# Antibody Fv variants against a response regulatory domain

The Fv covered a helical surface of hydrophobic and basic side chains, and the partly acidic loops beside it, on a response regulatory domain-containing protein from Pentapetalae. All structures and binding effects described here were computed, and none was measured.

Target: MAAGSSSYSSMVLDEVKTPHVLAVDDSLVDRKLIERLLTKSACKVTTAENGQRALELLGLIDGQHAINNRRLQGPKVHMIITDYCMPGMTGYELLRKIKESSNLKEIPVVIMSSENVPTRIKKCLDEGAKEFMLKPLKQSDVKRLRCHMMQLGQPCNGRLCMGR

Starting Fv: VH: QVQLVQSGAEVKKPGASVKVSCKASGYTDAIELIHWVRQAPGQGLEWMGRIDLEDANTKYAPRLQDRVTMTRDTSTSTVYMELSSLRSEDTAVYYCARDLIDPYYYILVWGQGTTVTVSS VL: DVVMTQSPLSLPVTLGQPASISCKSSQSREQLNATVQQNWFQQRPGQSPRRLIYKVSNRDSGVPDRFSGSGSGTDFTLKISRVEAEDVGVYYCMQEVRNIATFGQGTRLEIK

This is the structural model for those sequences.
């Protein structure tokens, strides 16, 4: 165990150094606040202004410019954080579309809201959301979020951790 | 100290354009947006738009989007608001407001205002 | 397109008495299905505006605790527990929805 323990820890750390979060929020300020906090916490952050843009970035729908090049280049995402209330597509609807995808259903999805609404919390958790949280995202939440993104003790299988 | 200093008063003819500057001084590590708000004589406040000082992302009030342009100069930390095709009803005091946003605090600092008079 | 309606538009108040200003949004967060931020501003005669309340109920730095904000849905309220002479001015609610800010028409507070 002495030699194995050291080797095991090194392998996990080397392969999951920079988790990638997709942050979806229609508010510029809230989107930037999430980005700043997670970036300072050693995460890579991609942002989306709405659910449709999030689906395009995830490769679940074609964008106006989703011809060949763009569909082949998306980086792997280890967590999706989405606002609940967004025009056109709620965070719940986005959650459902992600969980319907055989390729993406295992990505943890966290729903953020300005309000604690028990029926919304239940709907989201029942549909496979990992967590339902109140805004704003705080430093105290980051360790828990990182645990959702990282499967400690599991080797990274290349395709999931290497991004392509 | 976080501060905003606006350019001086302007007098313009109908159909002309005006470009008002707003210089942001003072160090900050917060998210920084510059809003523009105008106030016609005896009237209320009207939000015109905002620009993100970091990446120049803009959003304009729908009523003005065809005539307003906001830009920034990163070397001088100055934001510009340009309003084209001026009319007499564009006579107003134009304020910039610096919105400093951090998870632990929100600070809003206003410029002194710039009077723009549109007259024939 | 969100419209913010303030009432009353003119509010004469006796010194030391409470004051209340209402702001109603034409559409709720549920109807808009969007993130909504609600603020209150004060403009004293001849001065630039000053934010009093952000995110419905949070007092801005330096704002006396006699000012409070509340509300939900479409209905928001600014209260002044005891009006002082320096409170004379025009009060505006403002709401940001889909990255667009909209001010109410203003409420003029005067000492009678």
């Amino acid at each position: 165990m002495a030699a194995g323990s050291s080797s095991y820890s090194s392998m996990v750390l080397d392969e999951v150094k920079t988790p990638h979060v997709l942050a979806v929020d229609d508010s510029l300020v809230d989107r930037k606040l999430i980005e700043r906090l997670l970036t300072k916490s050693a995460c890579k952050v991609t942002t989306a202004e709405n659910g449709q843009r999030a689906l395009e970035l995830l490769g679940l729908i074609d964008g106006q410019h989703a011809i060949n090049n763009r569909r082949l280049q998306g980086p792997k995402v280890h967590m999706i954080i989405t606002d609940y209330c967004m025009p056109g597509m709620t965070g719940y609807e986005l959650l459902r579309k992600i969980k319907e995808s055989s390729n993406l259903k295992e990505i943890p999805v966290v729903i953020m809201s300005s309000e604690n609404v028990p029926t919304r919390i239940k709907k989201c958790l029942d549909e496979g959301a990992k967590e339902f949280m109140l805004k704003p995202l705080k430093q105290s939440d980051v360790k828990r979020l990182r645990c959702h993104m990282m499967q400690l003790g599991q080797p990274c299988n290349g395709r999931l951790c290497m991004g392509r | 100290q976080v501060q905003l200093v606006q350019s001086g008063a302007e007098v313009k003819k109908p159909g002309a354009s005006v470009k008002v500057s707003c210089k942001a001084s003072g160090y900050t590590d917060a998210i920084e947006l510059i809003h523009w708000v105008r106030q016609a004589p005896g009237q209320g406040l009207e939000w015109m738009g905002r620009i993100d000082l970091e990446d120049a992302n803009t959003k304009y009030a729908p009523r003005l989007q065809d005539r307003v342009t906001m830009t920034r100069d990163t070397s001088t930390s100055t934001v510009y608001m340009e309003l084209s095709s001026l009319r007499s009803e564009d006579t107003a005091v134009y304020y910039c407001a610096r919105d400093l946003i951090d998870p632990y605090y929100y600070i809003l600092v206003w410029g002194q205002g710039t009077t723009v008079t549109v007259s024939s | 397109d969100v419209v913010m309606t303030q009432s009353p538009l003119s509010l004469p108040v006796t010194l030391g008495q409470p004051a209340s200003i209402s702001c109603k949004s034409s559409q709720s967060r549920e109807q808009l299905n969007a993130t909504v931020q609600q603020n209150w501003f004060q403009q004293r005669p001849g001065q630039s505006p000053r934010r009093l309340i952000y995110k419905v109920s949070n007092r801005d730095s330096g704002v006396p605790d006699r000012f409070s904000g509340s509300g939900s849905g479409t209905d928001f309220t600014l209260k002044i527990s005891r009006v002082e002479a320096e409170d004379v001015g025009v009060y505006y609610c403002m709401q940001e929805v889909r990255n667009i800010a909209t001010f109410g028409q203003g409420t003029r507070l005067e000492i009678k």

Numbering is sequential along each chain. Binder residues are labelled VH or VL, and unlabelled residues belong to the target. Each design was made from the template, meaning the best Fv so far.

## Design 1: VH E54R

Benchmarked against the starting Fv, VH E54R ranked lower for predicted binding. In CDR-H2, VH Glu54 had formed a salt bridge with Lys32, whereas the arginine could not be placed reliably. Putting a positive charge near that lysine probably turned attraction into repulsion. The mutation was dropped.

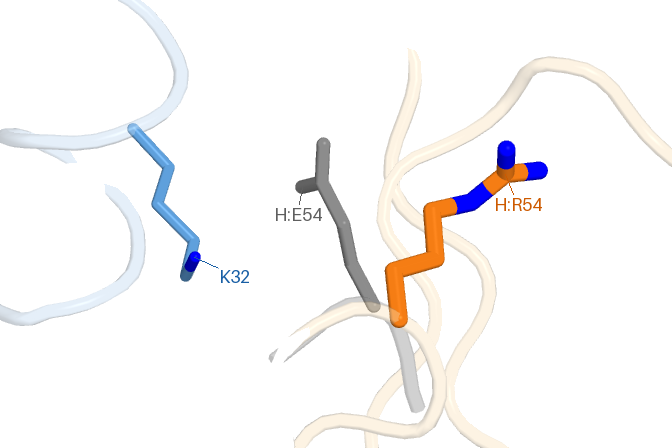
VH E54R beside Lys32, with the old side chain in gray, the new one in orange and the target in blue. Each close-up shows one of several predicted models, with close polar atoms joined by dashes; the description keeps to bonds found in a majority of the models.

## Design 2: VH A30Y + VL R98L

Adopting VH A30Y + VL R98L was predicted to tighten the hold on the target. In CDR-H1, VH Ala30 had only grazed Arg36, while the tyrosine made a backbone hydrogen bond to it. In CDR-L3, VL Leu98 lay against Pro87 as the arginine had, perhaps suiting that nonpolar ring better. VH Pro103 also gained contact with Pro136. Neither mutation could be credited alone, and both entered the template.

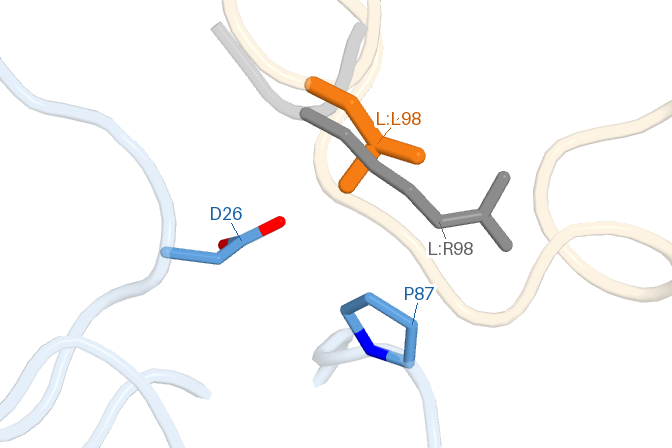
VL R98L with target residues Asp26 and Pro87.

## Design 3: VL Q37E

VL Q37E was expected to leave the Fv binding about as tightly as the template. In CDR-L1, VL Gln37 had made marginal contact with Asp30, and the glutamate put a second negative charge near that aspartate. Any repulsion was apparently small or offset. The template was unchanged.

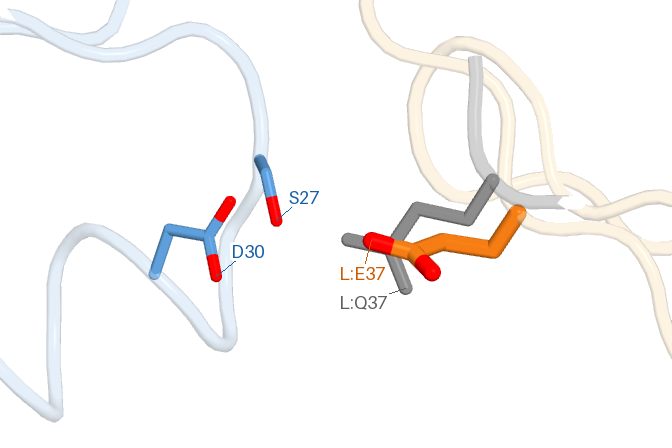
VL Q37E with target residues Ser27 and Asp30.

## Design 4: VH Y104Q + VL A34N

With VH Y104Q + VL A34N introduced, computed affinity held roughly steady. In CDR-H3, VH Tyr104 had rested against Lys138, but the glutamine found no lasting partner. In CDR-L1, VL Asn34 packed against Cys85, where alanine had only brushed Asp26, Cys85 and Pro87. VL Arg29 lost its packing and salt bridge with Glu115, while the like-charge approach of VL Glu30 to Glu115 also disappeared. Gains and losses may have cancelled, and neither mutation was kept.

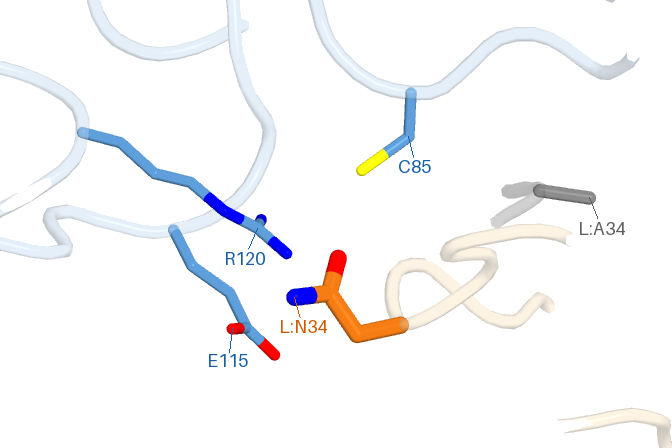
VL A34N with Cys85, Glu115 and Arg120, the template overlaid on the new pose.

## Design 5: VH E54G + VH Y106N

Compared with the template, VH E54G + VH Y106N ranked lower for modelled binding. Glycine gave up the salt bridge to Lys32, and asparagine lost the faint contact of VH Tyr106, in CDR-H3, with Leu33. The missing salt bridge seemed the likelier cause, in line with design 1, although the mutations were not separated. Both were discarded.

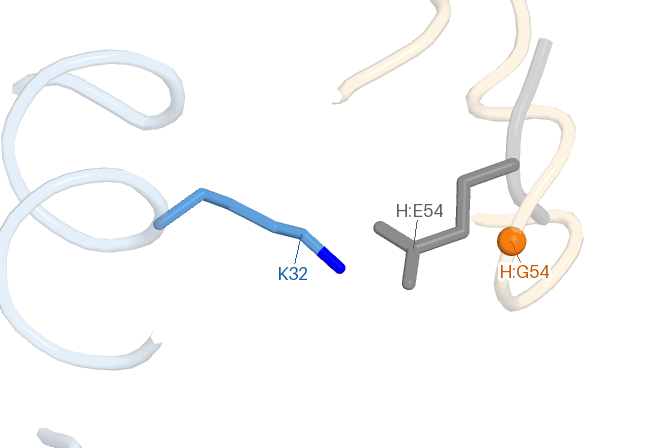
VH E54G with target residue Lys32.

## Design 6: VH Y30F + VL R29Y

Were VH Y30F + VL R29Y adopted, the predicted hold on the target would stay about the same. VH Phe30 only skimmed Arg36, without the earlier backbone hydrogen bond. In CDR-L1, VL Arg29 had packed against Cys85 and Glu115 and paired with the latter's charge, whereas tyrosine made no stable contact. VL Asn99 also lost its bond to the Leu28 backbone. In possible compensation, VL Asn33 met Thr90, and VL Glu30 no longer sat close to Glu115. The template stayed as it was.

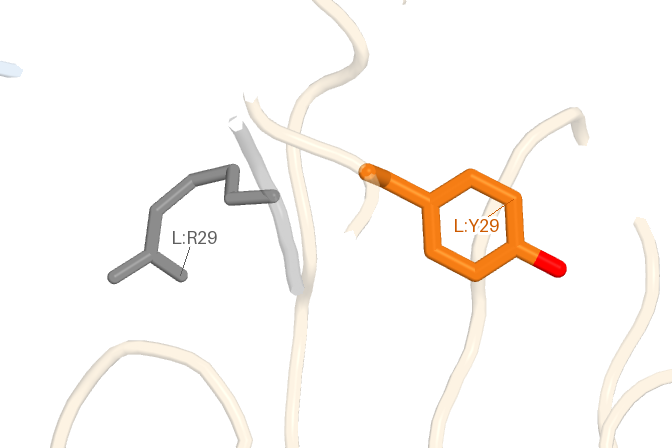
VL R29Y, with the template overlaid on the new pose and no target residue near enough to draw.

## Design 7: VH D102G + VL Q37E

VH D102G + VL Q37E was expected to leave the Fv binding less tightly. VH residue 102, in CDR-H3, scarcely reached Leu33 before or after, and VL Glu37 again approached Asp30. VH Glu54 gained a salt bridge with Arg36, while VH Pro103 lost Pro136. Since VL Q37E alone had been neutral, the result pointed to the glycine, alone or in combination, which may have loosened the loop. The pair was dropped.

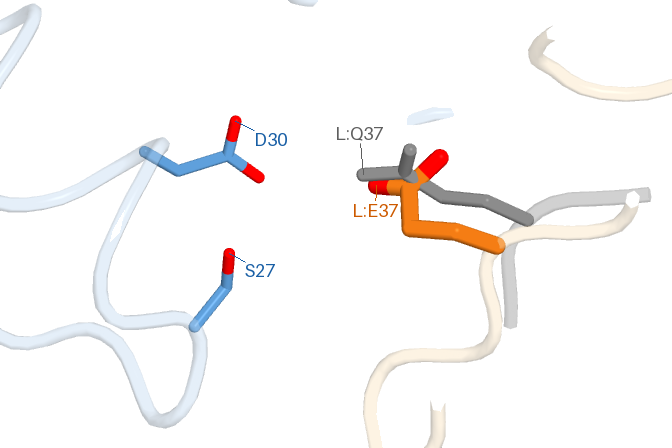
VL Q37E near Ser27 and Asp30 of the target.

## Design 8: VH I101E

With VH I101E introduced, predicted affinity fell sharply. In CDR-H3, VH Ile101 had packed against the helical residues Val29 and Leu33, and the glutamate had no dependable modelled position. A charged group was probably a poor replacement for hydrocarbon on this nonpolar patch. Isoleucine was retained.

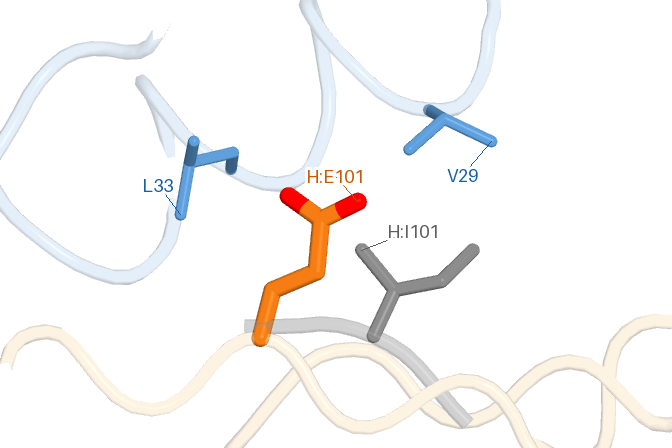
VH I101E with target residues Val29 and Leu33.

## Design 9: VL T35Y + VL N99L

Set against the template, VL T35Y + VL N99L ranked far lower for computed binding. In CDR-L1, VL Thr35 had hydrogen-bonded to Asp26 and Asp83, and in CDR-L3, VL Asn99 had bonded to the backbone of Asp26 and Leu28. Neither replacement could be positioned with confidence. Tyrosine may have been too bulky, and a leucine side chain cannot form hydrogen bonds, but their shares in the loss were unresolved. Neither was carried forward.

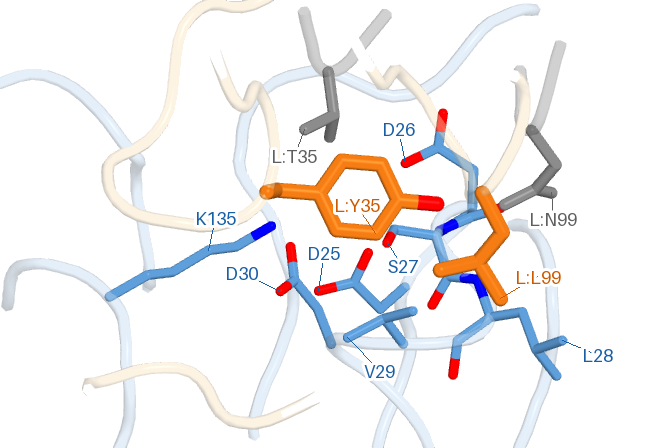
VL T35Y + VL N99L overlaid on the template's pose, with target residues Asp25 through Asp30 and Lys135.

## Design 10: VL N99D

With VL N99D adopted, the target was predicted to be held more tightly. The aspartate kept asparagine's hydrogen bond to the Leu28 backbone, lost the one to Asp26, and added packing against Leu28. A carboxylate readily accepts a bond from a backbone NH, which may explain the fit. Elsewhere, VH Asp29 gained a salt bridge to Arg36, and VL Thr35 and VL Leu98 added contacts with Asp26, although CDR-H3 lost its packing against Pro136 and Lys138. This design became the template.

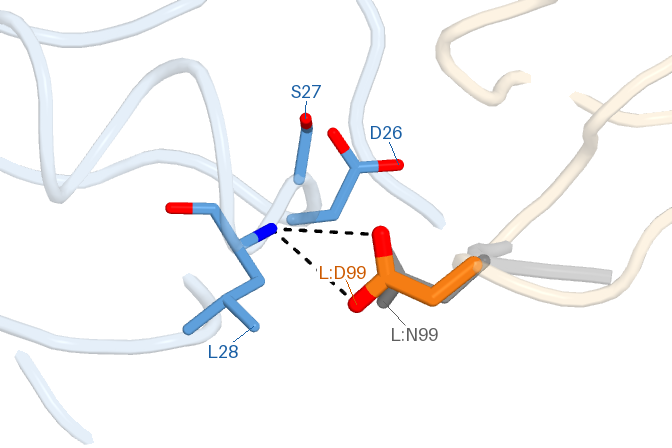
VL N99D with target residues Asp26, Ser27 and Leu28.

## Design 11: VH Y106R + VL Q37E

VH Y106R + VL Q37E was expected to leave the Fv binding more tightly. VH residue 106 exchanged a glancing contact with Leu33 for one with Val29. VL Glu37, replacing a glutamine that had hardly reached Asp30, again lay near that acid but now hydrogen-bonded to Ser27. VL Lys55, in CDR-L2, gained a salt bridge with Asp30. Nearby positive charge may have helped accommodate the glutamate, though neither mutation was tested alone on this template. Both were kept.

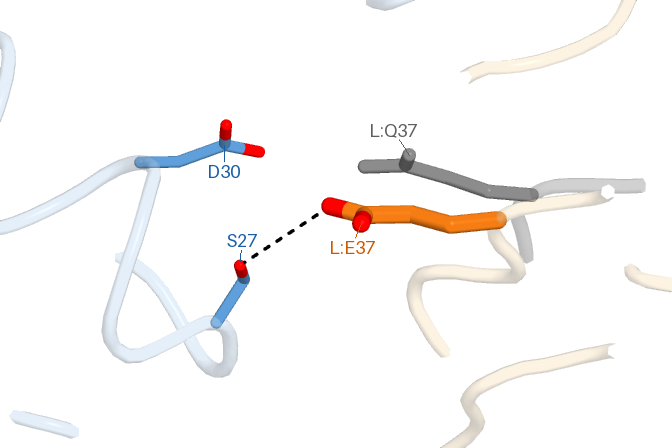
VL Q37E alongside target residues Ser27 and Asp30.

## Design 12: VL D99I

Once VL D99I was introduced, modelled affinity dropped steeply. Isoleucine kept neither the aspartate's hydrogen bond to the Leu28 backbone nor its packing there. The salt bridge from VH Asp29 to Arg36 and the packing of VH Asp52 against Lys32 also went. The position appeared to need a hydrogen-bonding side chain, and aspartate stayed.

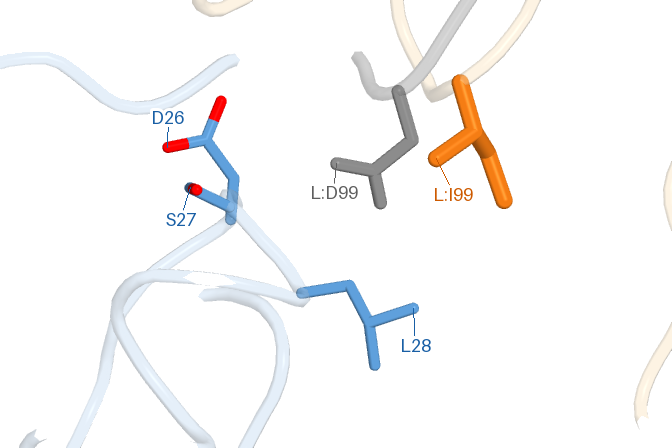
VL D99I with target residues Asp26, Ser27 and Leu28.

## Design 13: VL T35I + VL K55N

Benchmarked against the template, VL T35I + VL K55N ranked much lower for predicted binding. VL Thr35 had hydrogen-bonded to Asp26, Asp83 and the Cys85 backbone while touching Ser27. Isoleucine, lacking the hydroxyl, merely rested against the two aspartates. VL Asn55 lost the lysine's salt bridge to Asp30. Either loss could have mattered, and both mutations were discarded.

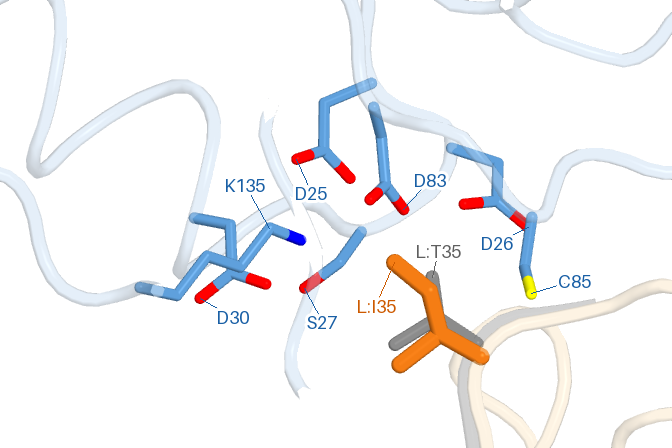
VL T35I among target residues including Asp26, Ser27, Asp83 and Cys85.

## Design 14: VH Y30F

Were VH Y30F adopted, the computed hold on the target would be about equally tight. VH Tyr30 only grazed Arg36 in this template, while phenylalanine made a backbone hydrogen bond to it. That bond had come and gone with either ring, suggesting that the hydroxyl mattered little. Tyrosine was retained.

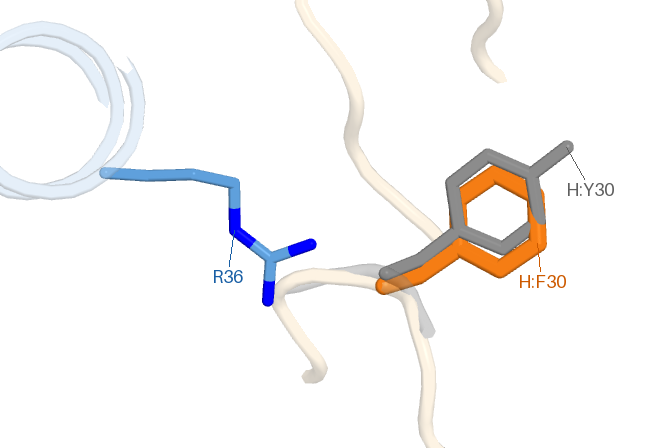
VH Y30F with target residue Arg36.

## Final design

Design 11 was the best overall and ranked far above the start for predicted binding, with a moderately confident modelled interface. It carried VH A30Y + VH Y106R + VL Q37E + VL R98L + VL N99D.

Final Fv: VH: QVQLVQSGAEVKKPGASVKVSCKASGYTDYIELIHWVRQAPGQGLEWMGRIDLEDANTKYAPRLQDRVTMTRDTSTSTVYMELSSLRSEDTAVYYCARDLIDPYYRILVWGQGTTVTVSS VL: DVVMTQSPLSLPVTLGQPASISCKSSQSREQLNATVEQNWFQQRPGQSPRRLIYKVSNRDSGVPDRFSGSGSGTDFTLKISRVEAEDVGVYYCMQEVLDIATFGQGTRLEIK

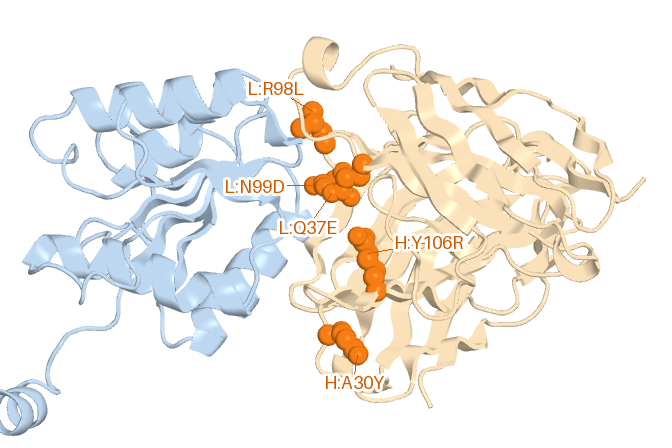
The final complex, with the target in pale blue, the Fv in pale orange and side chains that differ from the start as orange spheres.

## What the predictions favored

On the helical surface, the predictions favored a hydrophobic side chain at VH 101 against Val29 and Leu33, and an acid at VH 54 facing Lys32. VH Asp29, VH Ile31, VH Asp52 and VH Pro103 also contacted this surface but were never varied. At the loops, the preference was for small hydrogen-bonding residues: threonine at VL 35 for Asp26 and Asp83, and aspartate at VL 99 for the Leu28 backbone. VL Leu98, VL Lys55 and the pairing of VL Glu37 with VH Arg106 had support only from combined mutations.

The changes to avoid were a charge at VH 101, loss of the acid at VH 54, and hydrophobic replacements at VL 99 or, probably, VL 35. Glycine at VH 102 also looked unfavorable.